# Mutating a minibinder against a Fulvivirga DinB family protein

The surface that the binder covers on this DinB family protein from Fulvivirga is rich in aromatic side chains, spread over a helix and nearby loops, with lysines at its margins. The binder, a helical miniprotein of 91 residues, meets it with its first two helices. All structures and binding effects described here come from prediction rather than measurement.

Target sequence: MNQKELINKLKQDNTTLVKFARNLKTLSIEDMQAKENEDWSITDCIEHMNISMEVYLNQILPRLATDLKPKNGPYKPGWLAAYFAKGMEPTDEGKIKHKMKTFKKLDPKQVSRNVNELERFIQNIETTIEITERIKEKNLKSFKVKTALGSWLKFYLGDALWFYTAHNLRHMLQIQNMLKNTVL

Starting binder: NEEDDFLITVALELIRKYRKMFKENGMSEEARELLETIKSLLRDIFRDEELAVRLFKRGDSDSREFLIEISESNPDFGSGFLKAIKKALKQ

Predicted starting complex, target first:
Amino acid sequence: MNQKELINKLKQDNTTLVKFARNLKTLSIEDMQAKENEDWSITDCIEHMNISMEVYLNQILPRLATDLKPKNGPYKPGWLAAYFAKGMEPTDEGKIKHKMKTFKKLDPKQVSRNVNELERFIQNIETTIEITERIKEKNLKSFKVKTALGSWLKFYLGDALWFYTAHNLRHMLQIQNMLKNTVL
Amino acid sequence: NEEDDFLITVALELIRKYRKMFKENGMSEEARELLETIKSLLRDIFRDEELAVRLFKRGDSDSREFLIEISESNPDFGSGFLKAIKKALKQ
Repeated sequence: MNQKELINKLKQDNTTLVKFARNLKTLSIEDMQAKENEDWSITDCIEHMNISMEVYLNQILPRLATDLKPKNGPYKPGWLAAYFAKGMEPTDEGKIKHKMKTFKKLDPKQVSRNVNELERFIQNIETTIEITERIKEKNLKSFKVKTALGSWLKFYLGDALWFYTAHNLRHMLQIQNMLKNTVL
Repeated sequence: NEEDDFLITVALELIRKYRKMFKENGMSEEARELLETIKSLLRDIFRDEELAVRLFKRGDSDSREFLIEISESNPDFGSGFLKAIKKALKQ
């Protein structure tokens, strides 16, 4: 996957995510907070995604004005980042490959919750779309950021955007499955 | 806990991929990057003696050999691991 393909994928996936999030505004507070034999409500899933995204955005946003480098040759995602991103994305069958429990620092029940979880999520995705547009002709290896998995794993800018977008797609599928099960 | 199980699983998978990559292509740029990532993860795991012992015990013989070799080559994080493994295997 080259840089043009990655940028297009990020734009498409984050457009899907923001549209999905806006549609969730039609749900009642009761439906958003219901657990229905799940550990997490829809609101909990959204807040987990916010906490995870903000690990990346808090590192990326301050560096966009000063650390973006001109494009220098072809970009190819790191194979390690591809390994983690592909493992995080839903399968072609729309399933989650591996059930994973959240690290305590990313658990919405272990971290202070802000109100307006859904509005924060929409803003974070809109910010991601703006970043994607701003960097589309820049060096996607301009700098590395720590991942939400820990400082032992760091990705270049483009790879980090791919990885956390993949994480959000995984949780979008989780929420969609929760909504399907409540209808029957 | 499940965080610990995830770190062990990932460490063993990365070790297996590194060994395959090195066997097929030697110390390529990709192999070197993966090795440095493995070292960083092991540095975190080895701060917890119990977790380090669990990682070693869960590995196959190839992974255990790698863990010993990398620890001997990197005493800053590896010497404590080797001491912990010797203690655990005597019990």

Each mutant is built on the running best, initially the starting binder, and is compared with it. Mutations always refer to the binder.

1. In E3V/M21V/L34F, the outgoing Glu3 lies against target Phe103 and hydrogen-bonds to the backbone of target Lys104, while Met21 and Leu34 touch target Trp79. The mutant is predicted to underperform the running best. Val3 keeps the ring contact but cannot form the hydrogen bond, Val21 loses steady contact, and Phe34 meets target Leu80 instead. Any of these changes could contribute.

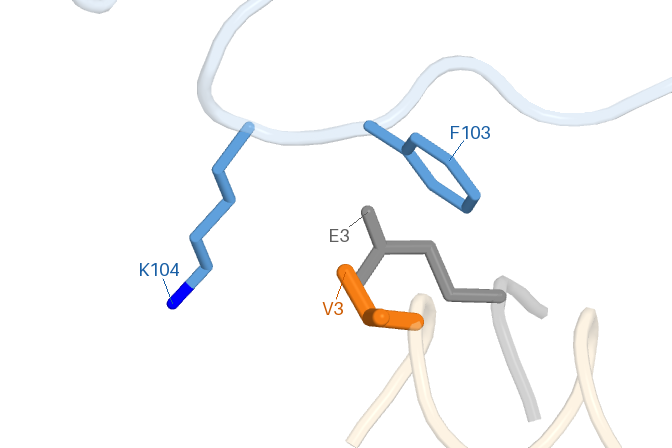
E3V beside target Phe103 and Lys104, with the old side chain gray, the new one orange and target residues blue. Each close-up shows one of several predicted models, with close polar atoms joined by dashes; the text counts only contacts that most of the models share.

2. K17V/E30I/L41M replaces Lys17, which spans target Trp79 and Tyr83, Glu30, which touches Trp79, and Leu41, which touches target Trp152. Compared with the running best, it produces much looser predicted binding. All three new residues still meet their tryptophans, but Val17 misses Tyr83. The long hydrocarbon stem of lysine may cover the rings better than a short, branched side chain.

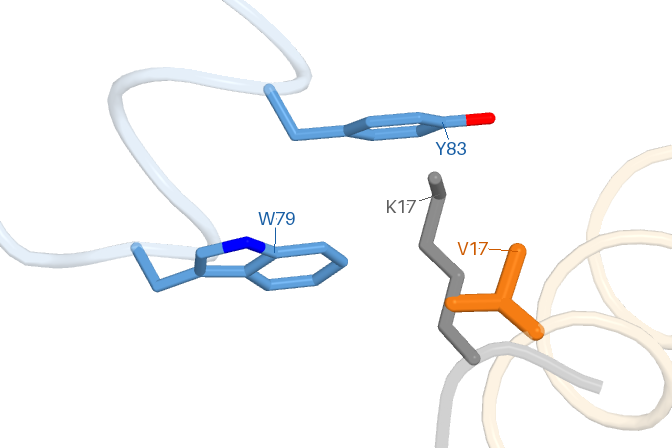
K17V with target Trp79 and Tyr83.

3. E3A/F6Y/L41F alters Glu3 at target Phe103 and Lys104, Leu41 at target Trp152, and Phe6, which nestles among target Met100, Phe103 and Leu149. With these mutations, predicted binding weakens sharply. Ala3 only grazes Phe103, and Tyr6 loses Leu149, perhaps because its hydroxyl suits this nonpolar site poorly. Phe41 retains its contact and binder Leu7 gains Phe103, but the salt bridge from binder Glu2 to target Lys101 disappears.

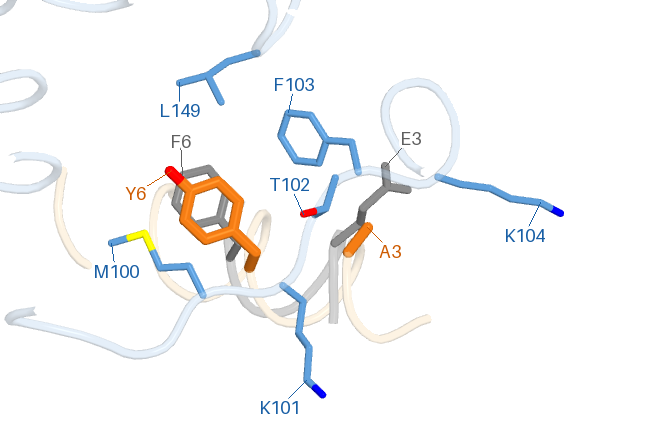
F6Y and E3A near target Met100, Phe103, Lys104 and Leu149.

4. E2D/E30D/L41K changes Glu2, the salt-bridge partner of target Lys101, along with Glu30 and Leu41, which rest on target Trp79 and Trp152 respectively. Once these mutations are introduced, the design is expected to be a far weaker binder. It cannot be placed on the target reliably, so its contacts are unknown. Burying a charge at position 41 could be costly, but that explanation is untested.

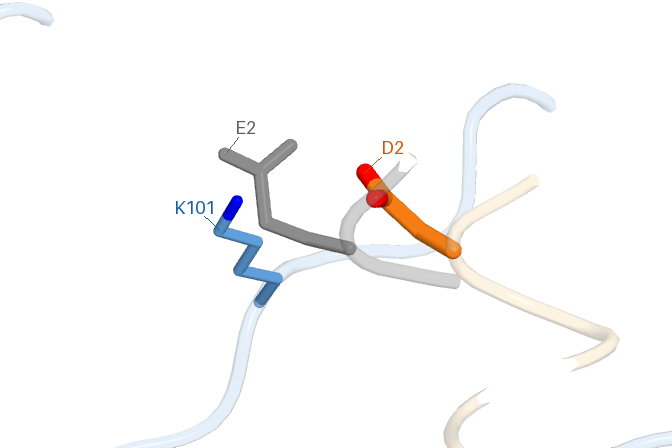
E2D and target Lys101.

5. E2A/E13N/R54E replaces Glu2, paired with target Lys101, Glu13, hydrogen-bonded to target Tyr83, and Arg54, which has no consistent target partner. Next to the running best, this mutant is predicted to bind about equally well, and it is not adopted. Ala2 still touches Lys101, while Asn13 and Glu54 make no lasting contact. The two lost polar interactions appear dispensable here, unless R54E compensates for them.

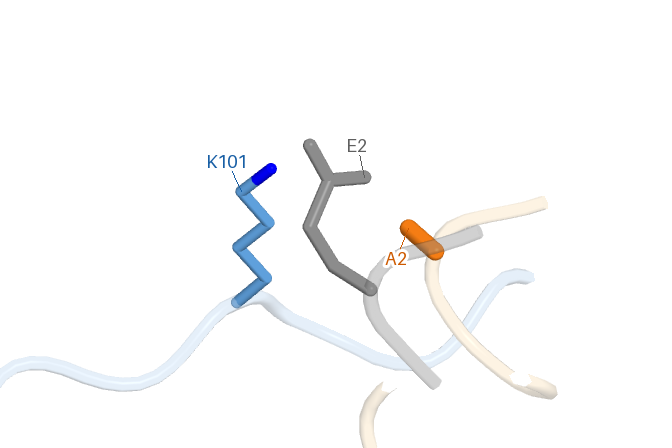
E2A and target Lys101.

6. E30D shortens by one methylene the acid that lies against target Trp79. The mutation improves predicted binding and becomes part of the running best. Asp30 touches the same tryptophan, so the contacts do not explain the gain; a shorter, less flexible side chain may simply fit better. Mutant 4 also contained E30D, showing how companion mutations can conceal a useful change.

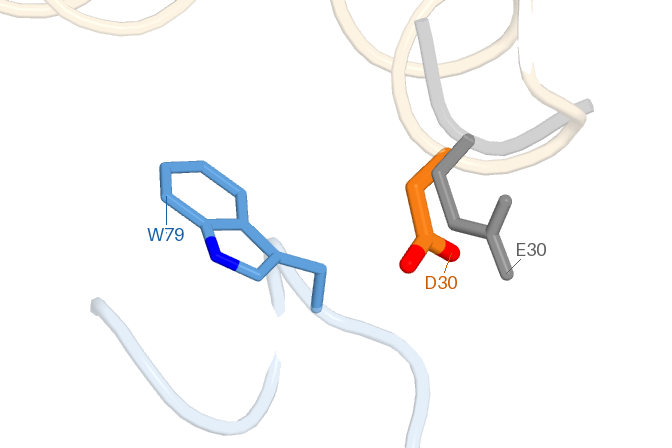
E30D and target Trp79.

7. E33R reverses the charge of Glu33, which touches target Leu80 from the second helix. In the prediction, this mutant falls far short of the running best. Arg33 leaves Leu80 for target Tyr156. Giving up that contact and bringing positive charge toward a lysine-bearing strand region are both plausible costs in this setting.

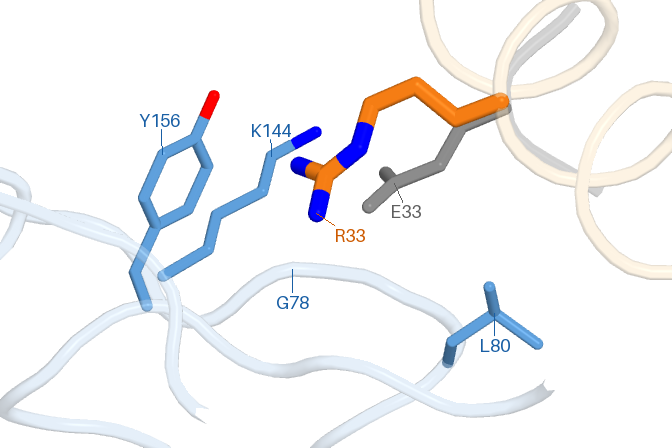
E33R among target Gly78, Leu80, Lys144 and Tyr156.

8. V10T/E33R/L34V changes Val10, now against target Trp152, Glu33, against target Leu80, and Leu34, against both Trp79 and Leu80. The set produces tighter predicted binding, and all three mutations are carried forward. Thr10 touches target Phe84 and Trp152, and Val34 keeps Trp79. Arg33 lies along target Tyr156 and hydrogen-bonds to the backbone of target Lys154, despite the like charge of target Lys144 nearby.

Binder Leu14 also gains Trp79, and Asp30 forms a hydrogen bond to that residue's backbone, although Glu13 loses its bond to target Tyr83. Since E33R alone is unfavorable, the changes at 10 and 34 probably let the helices settle in a way that accommodates it.

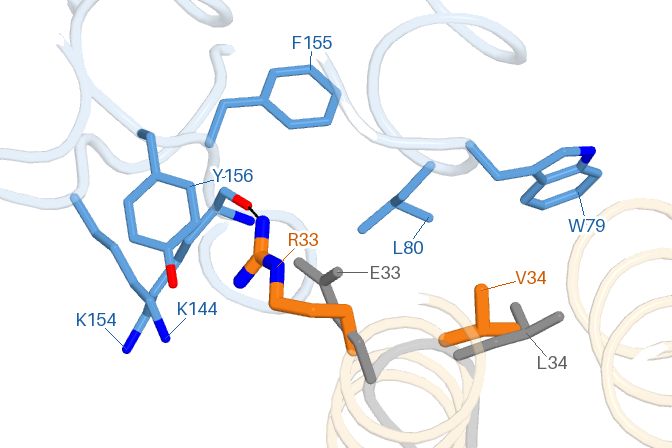
E33R and L34V with target Trp79, Leu80, Lys144, Lys154 and Tyr156.

9. L7M/E13F/S40D replaces Leu7 and Ser40, both touching target Trp152, and Glu13, which rests against target Tyr83. With this set, predicted binding improves, and the mutant becomes the running best. Phe13 spans target Trp79 and Tyr83, Asp40 adds a salt bridge to target Lys154, and Met7 merely brushes Trp152.

Elsewhere, binder Phe6 gains Trp152, Thr10 loses target Phe84, and Glu3 trades its backbone hydrogen bond for a salt bridge to target Lys105. Broader aromatic contact and new charge pairs are reasonable explanations, though their shares cannot be separated.

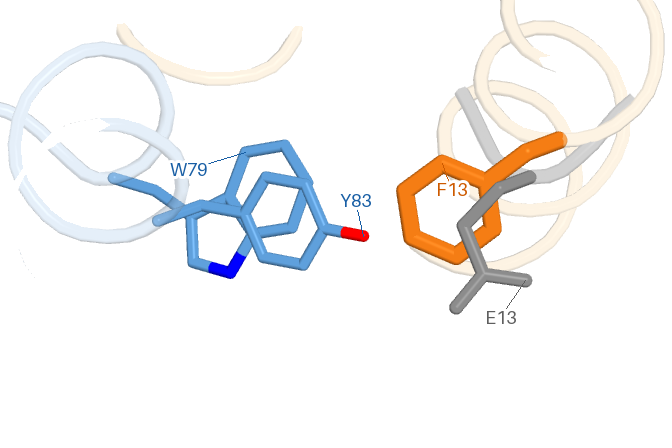
E13F with target Trp79 and Tyr83.

10. E3Q/D40N/K90S converts Glu3 and Asp40, the partners of target Lys105 and Lys154, to amides, and replaces Lys90, which lies away from the interface. The design is now modelled as a weaker binder than the running best. Gln3 and Asn40 still touch target Phe103 and Trp152 respectively, but both salt bridges vanish, and Ser90 adds no contact. Because the amides nearly preserve shape, lost charge is the likely cause.

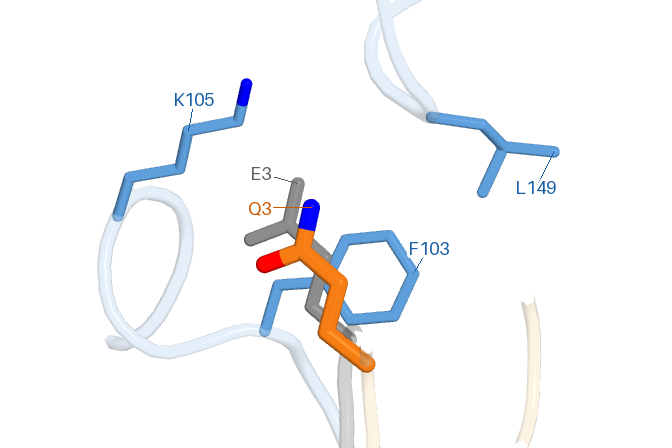
E3Q near target Phe103, Lys105 and Leu149.

11. E3R/F6E/R33L replaces Glu3 at target Phe103 and Lys105, Phe6 in its hydrophobic cluster, and Arg33 at target Lys154 and Tyr156. Next to the running best, the mutant is predicted to bind far worse. It adopts a different pose, with Arg3 on target Trp79, Glu6 scarcely reaching that ring, and Leu33 among target Phe84, Met88, Leu149 and Phe163. Reversing one charge and putting another in a nonpolar site probably disfavor the original arrangement.

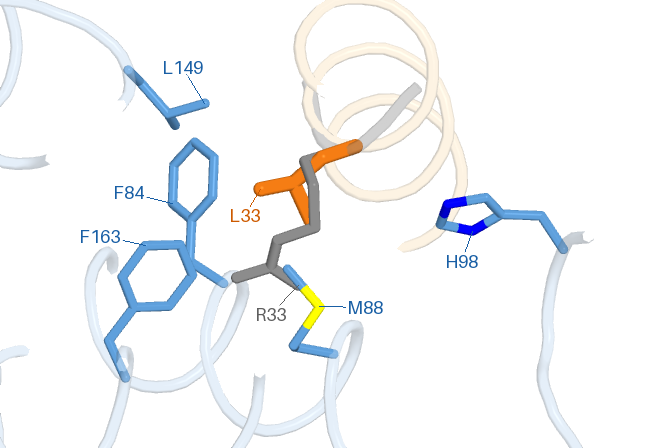
R33L with target Phe84, Met88, His98, Leu149 and Phe163, the earlier binder superimposed on the mutant's pose.

12. E2K/F13V/D44N changes Glu2, beside target Lys101, Phe13, across target Trp79 and Tyr83, and Asp44, which skims target Ser151 and Trp152. The set greatly weakens predicted binding. No dependable pose emerges, so any reason is tentative. Lys2 could repel Lys101, and valine offers the two aromatic rings much less surface than phenylalanine does.

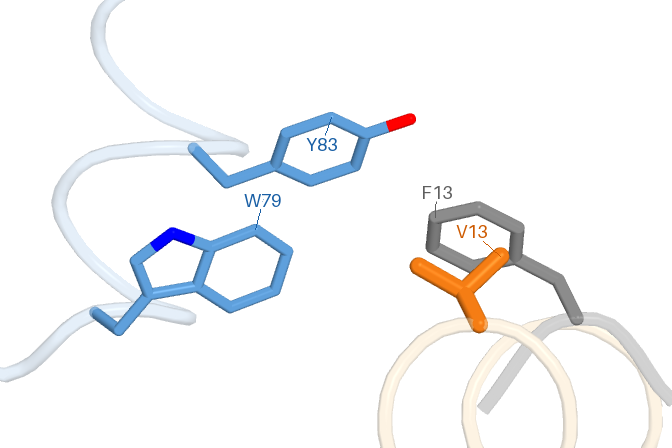
F13V with target Trp79 and Tyr83.

13. T10V restores the original residue at position 10, where threonine touches target Trp152, by exchanging a hydroxyl for a methyl group. The mutant is predicted to underperform the running best by a wide margin. Val10 touches both Trp152 and target Phe84, but the pose shifts. Binder Glu2 moves from target Lys101 to Phe103 and the Lys104 backbone, and Met7 gains Trp152, while Met21 and the Asp30 hydrogen bond both lose target Trp79.

Threonine thus appears to help seat this version of the binder, although no hydrogen bond from it to the target explains why. Extra nonpolar contact at one position need not help the whole interface.

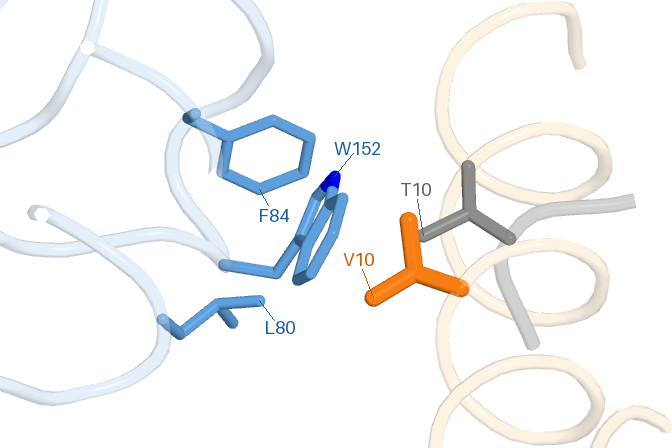
T10V with target Leu80, Phe84 and Trp152.

14. T9K/F13R/D44E replaces Thr9, which has no regular target contact, Phe13, on target Trp79 and Tyr83, and Asp44, at the fringe of target Ser151 and Trp152. Compared with the running best, it produces far looser predicted binding. Lys9 finds no partner, Glu44 meets Trp152, and Arg13 only grazes Tyr83. The pose shifts, and again Met21 and the Asp30 hydrogen bond lose Trp79. Removing the ring at 13 may loosen this side of the interface.

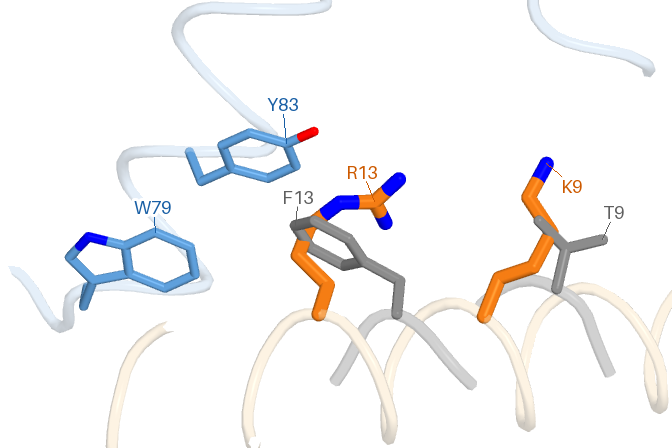
F13R and T9K near target Trp79 and Tyr83.

15. E3F substitutes a ring for the glutamate that touches target Phe103 and pairs with target Lys105. With this mutation, predicted binding weakens greatly. Phe3 keeps Phe103 but cannot form the salt bridge; binder Phe6 also loses target Leu149, and Leu14 loses target Trp79. Position 3 seems to need a side chain that combines a nonpolar stem with a negative tip.

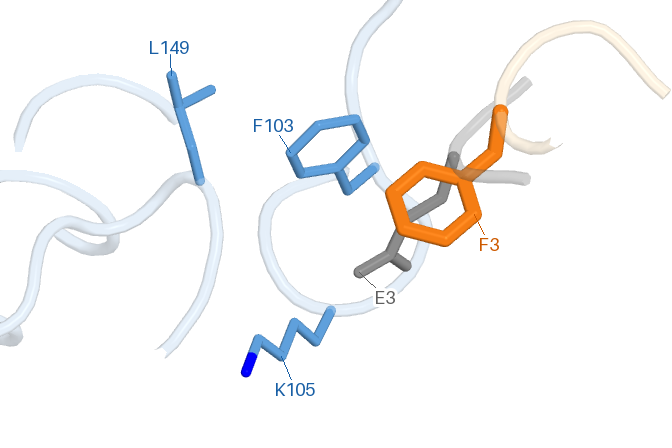
E3F near target Phe103, Lys105 and Leu149.

16. D30Q lengthens and neutralizes Asp30, which touches target Trp79 and hydrogen-bonds to its backbone. Once it is introduced, the design is expected to be a much weaker binder. Gln30 makes only marginal contact, the hydrogen bond is gone, and binder Leu14 also loses Trp79. Together with the earlier gain from shortening glutamate, this suggests that a short reach matters here, possibly along with charge.

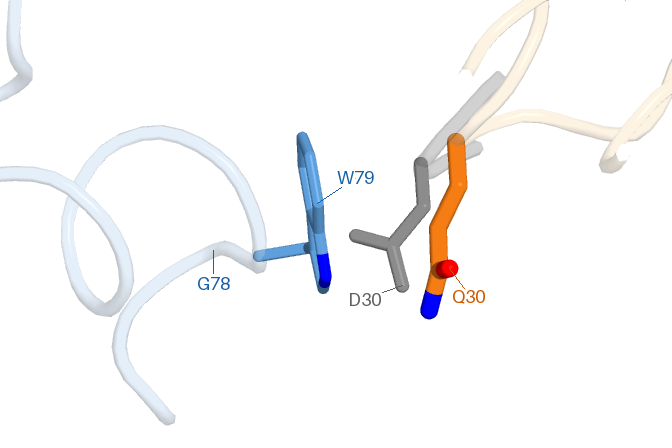
D30Q with target Gly78 and Trp79.

The best design overall is mutant 9, which carries L7M/V10T/E13F/E30D/E33R/L34V/S40D. Its interface is modelled with confidence, and it is predicted to bind far better than the starting binder.

Final binder: NEEDDFMITTALFLIRKYRKMFKENGMSEDARRVLETIKDLLRDIFRDEELAVRLFKRGDSDSREFLIEISESNPDFGSGFLKAIKKALKQ

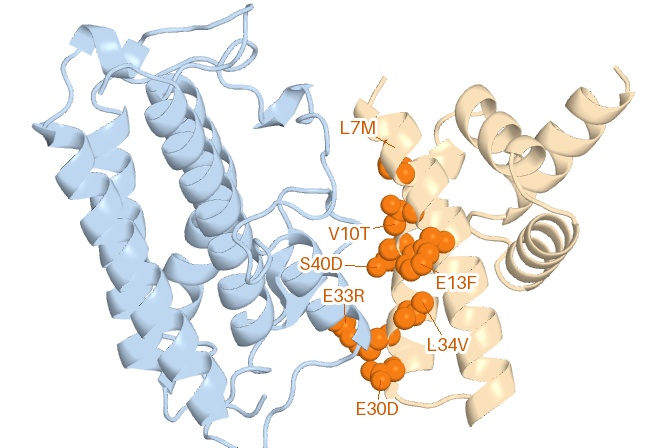
The final complex, with the target pale blue, the binder pale orange and the side chains that differ from the start as orange spheres.

The predictions favor a binder that surrounds the target's two tryptophans. Target Trp79 is covered by binder Phe13, Leu14, Lys17, Met21, Asp30 and Val34, and target Trp152 by Phe6, Thr10, Thr37, Asp40 and Leu41. Aspartate at 30 and threonine at 10 have direct support from single mutations. Phenylalanine at 6 and 13 and leucine at 41 are favored more tentatively, since they change only in combinations.

At the margins, the predictions favor acids facing target lysines: Glu3 for Lys105 and, with less direct evidence, Asp40 for Lys154. Arginine at 33 is accommodated only in the company of Thr10 and Val34. They disfavor neutralizing those acids, lengthening residue 30 and placing charge in the hydrophobic site around position 6. Added hydrophobicity is also unfavorable where it costs a salt bridge or unseats the helices from Trp79.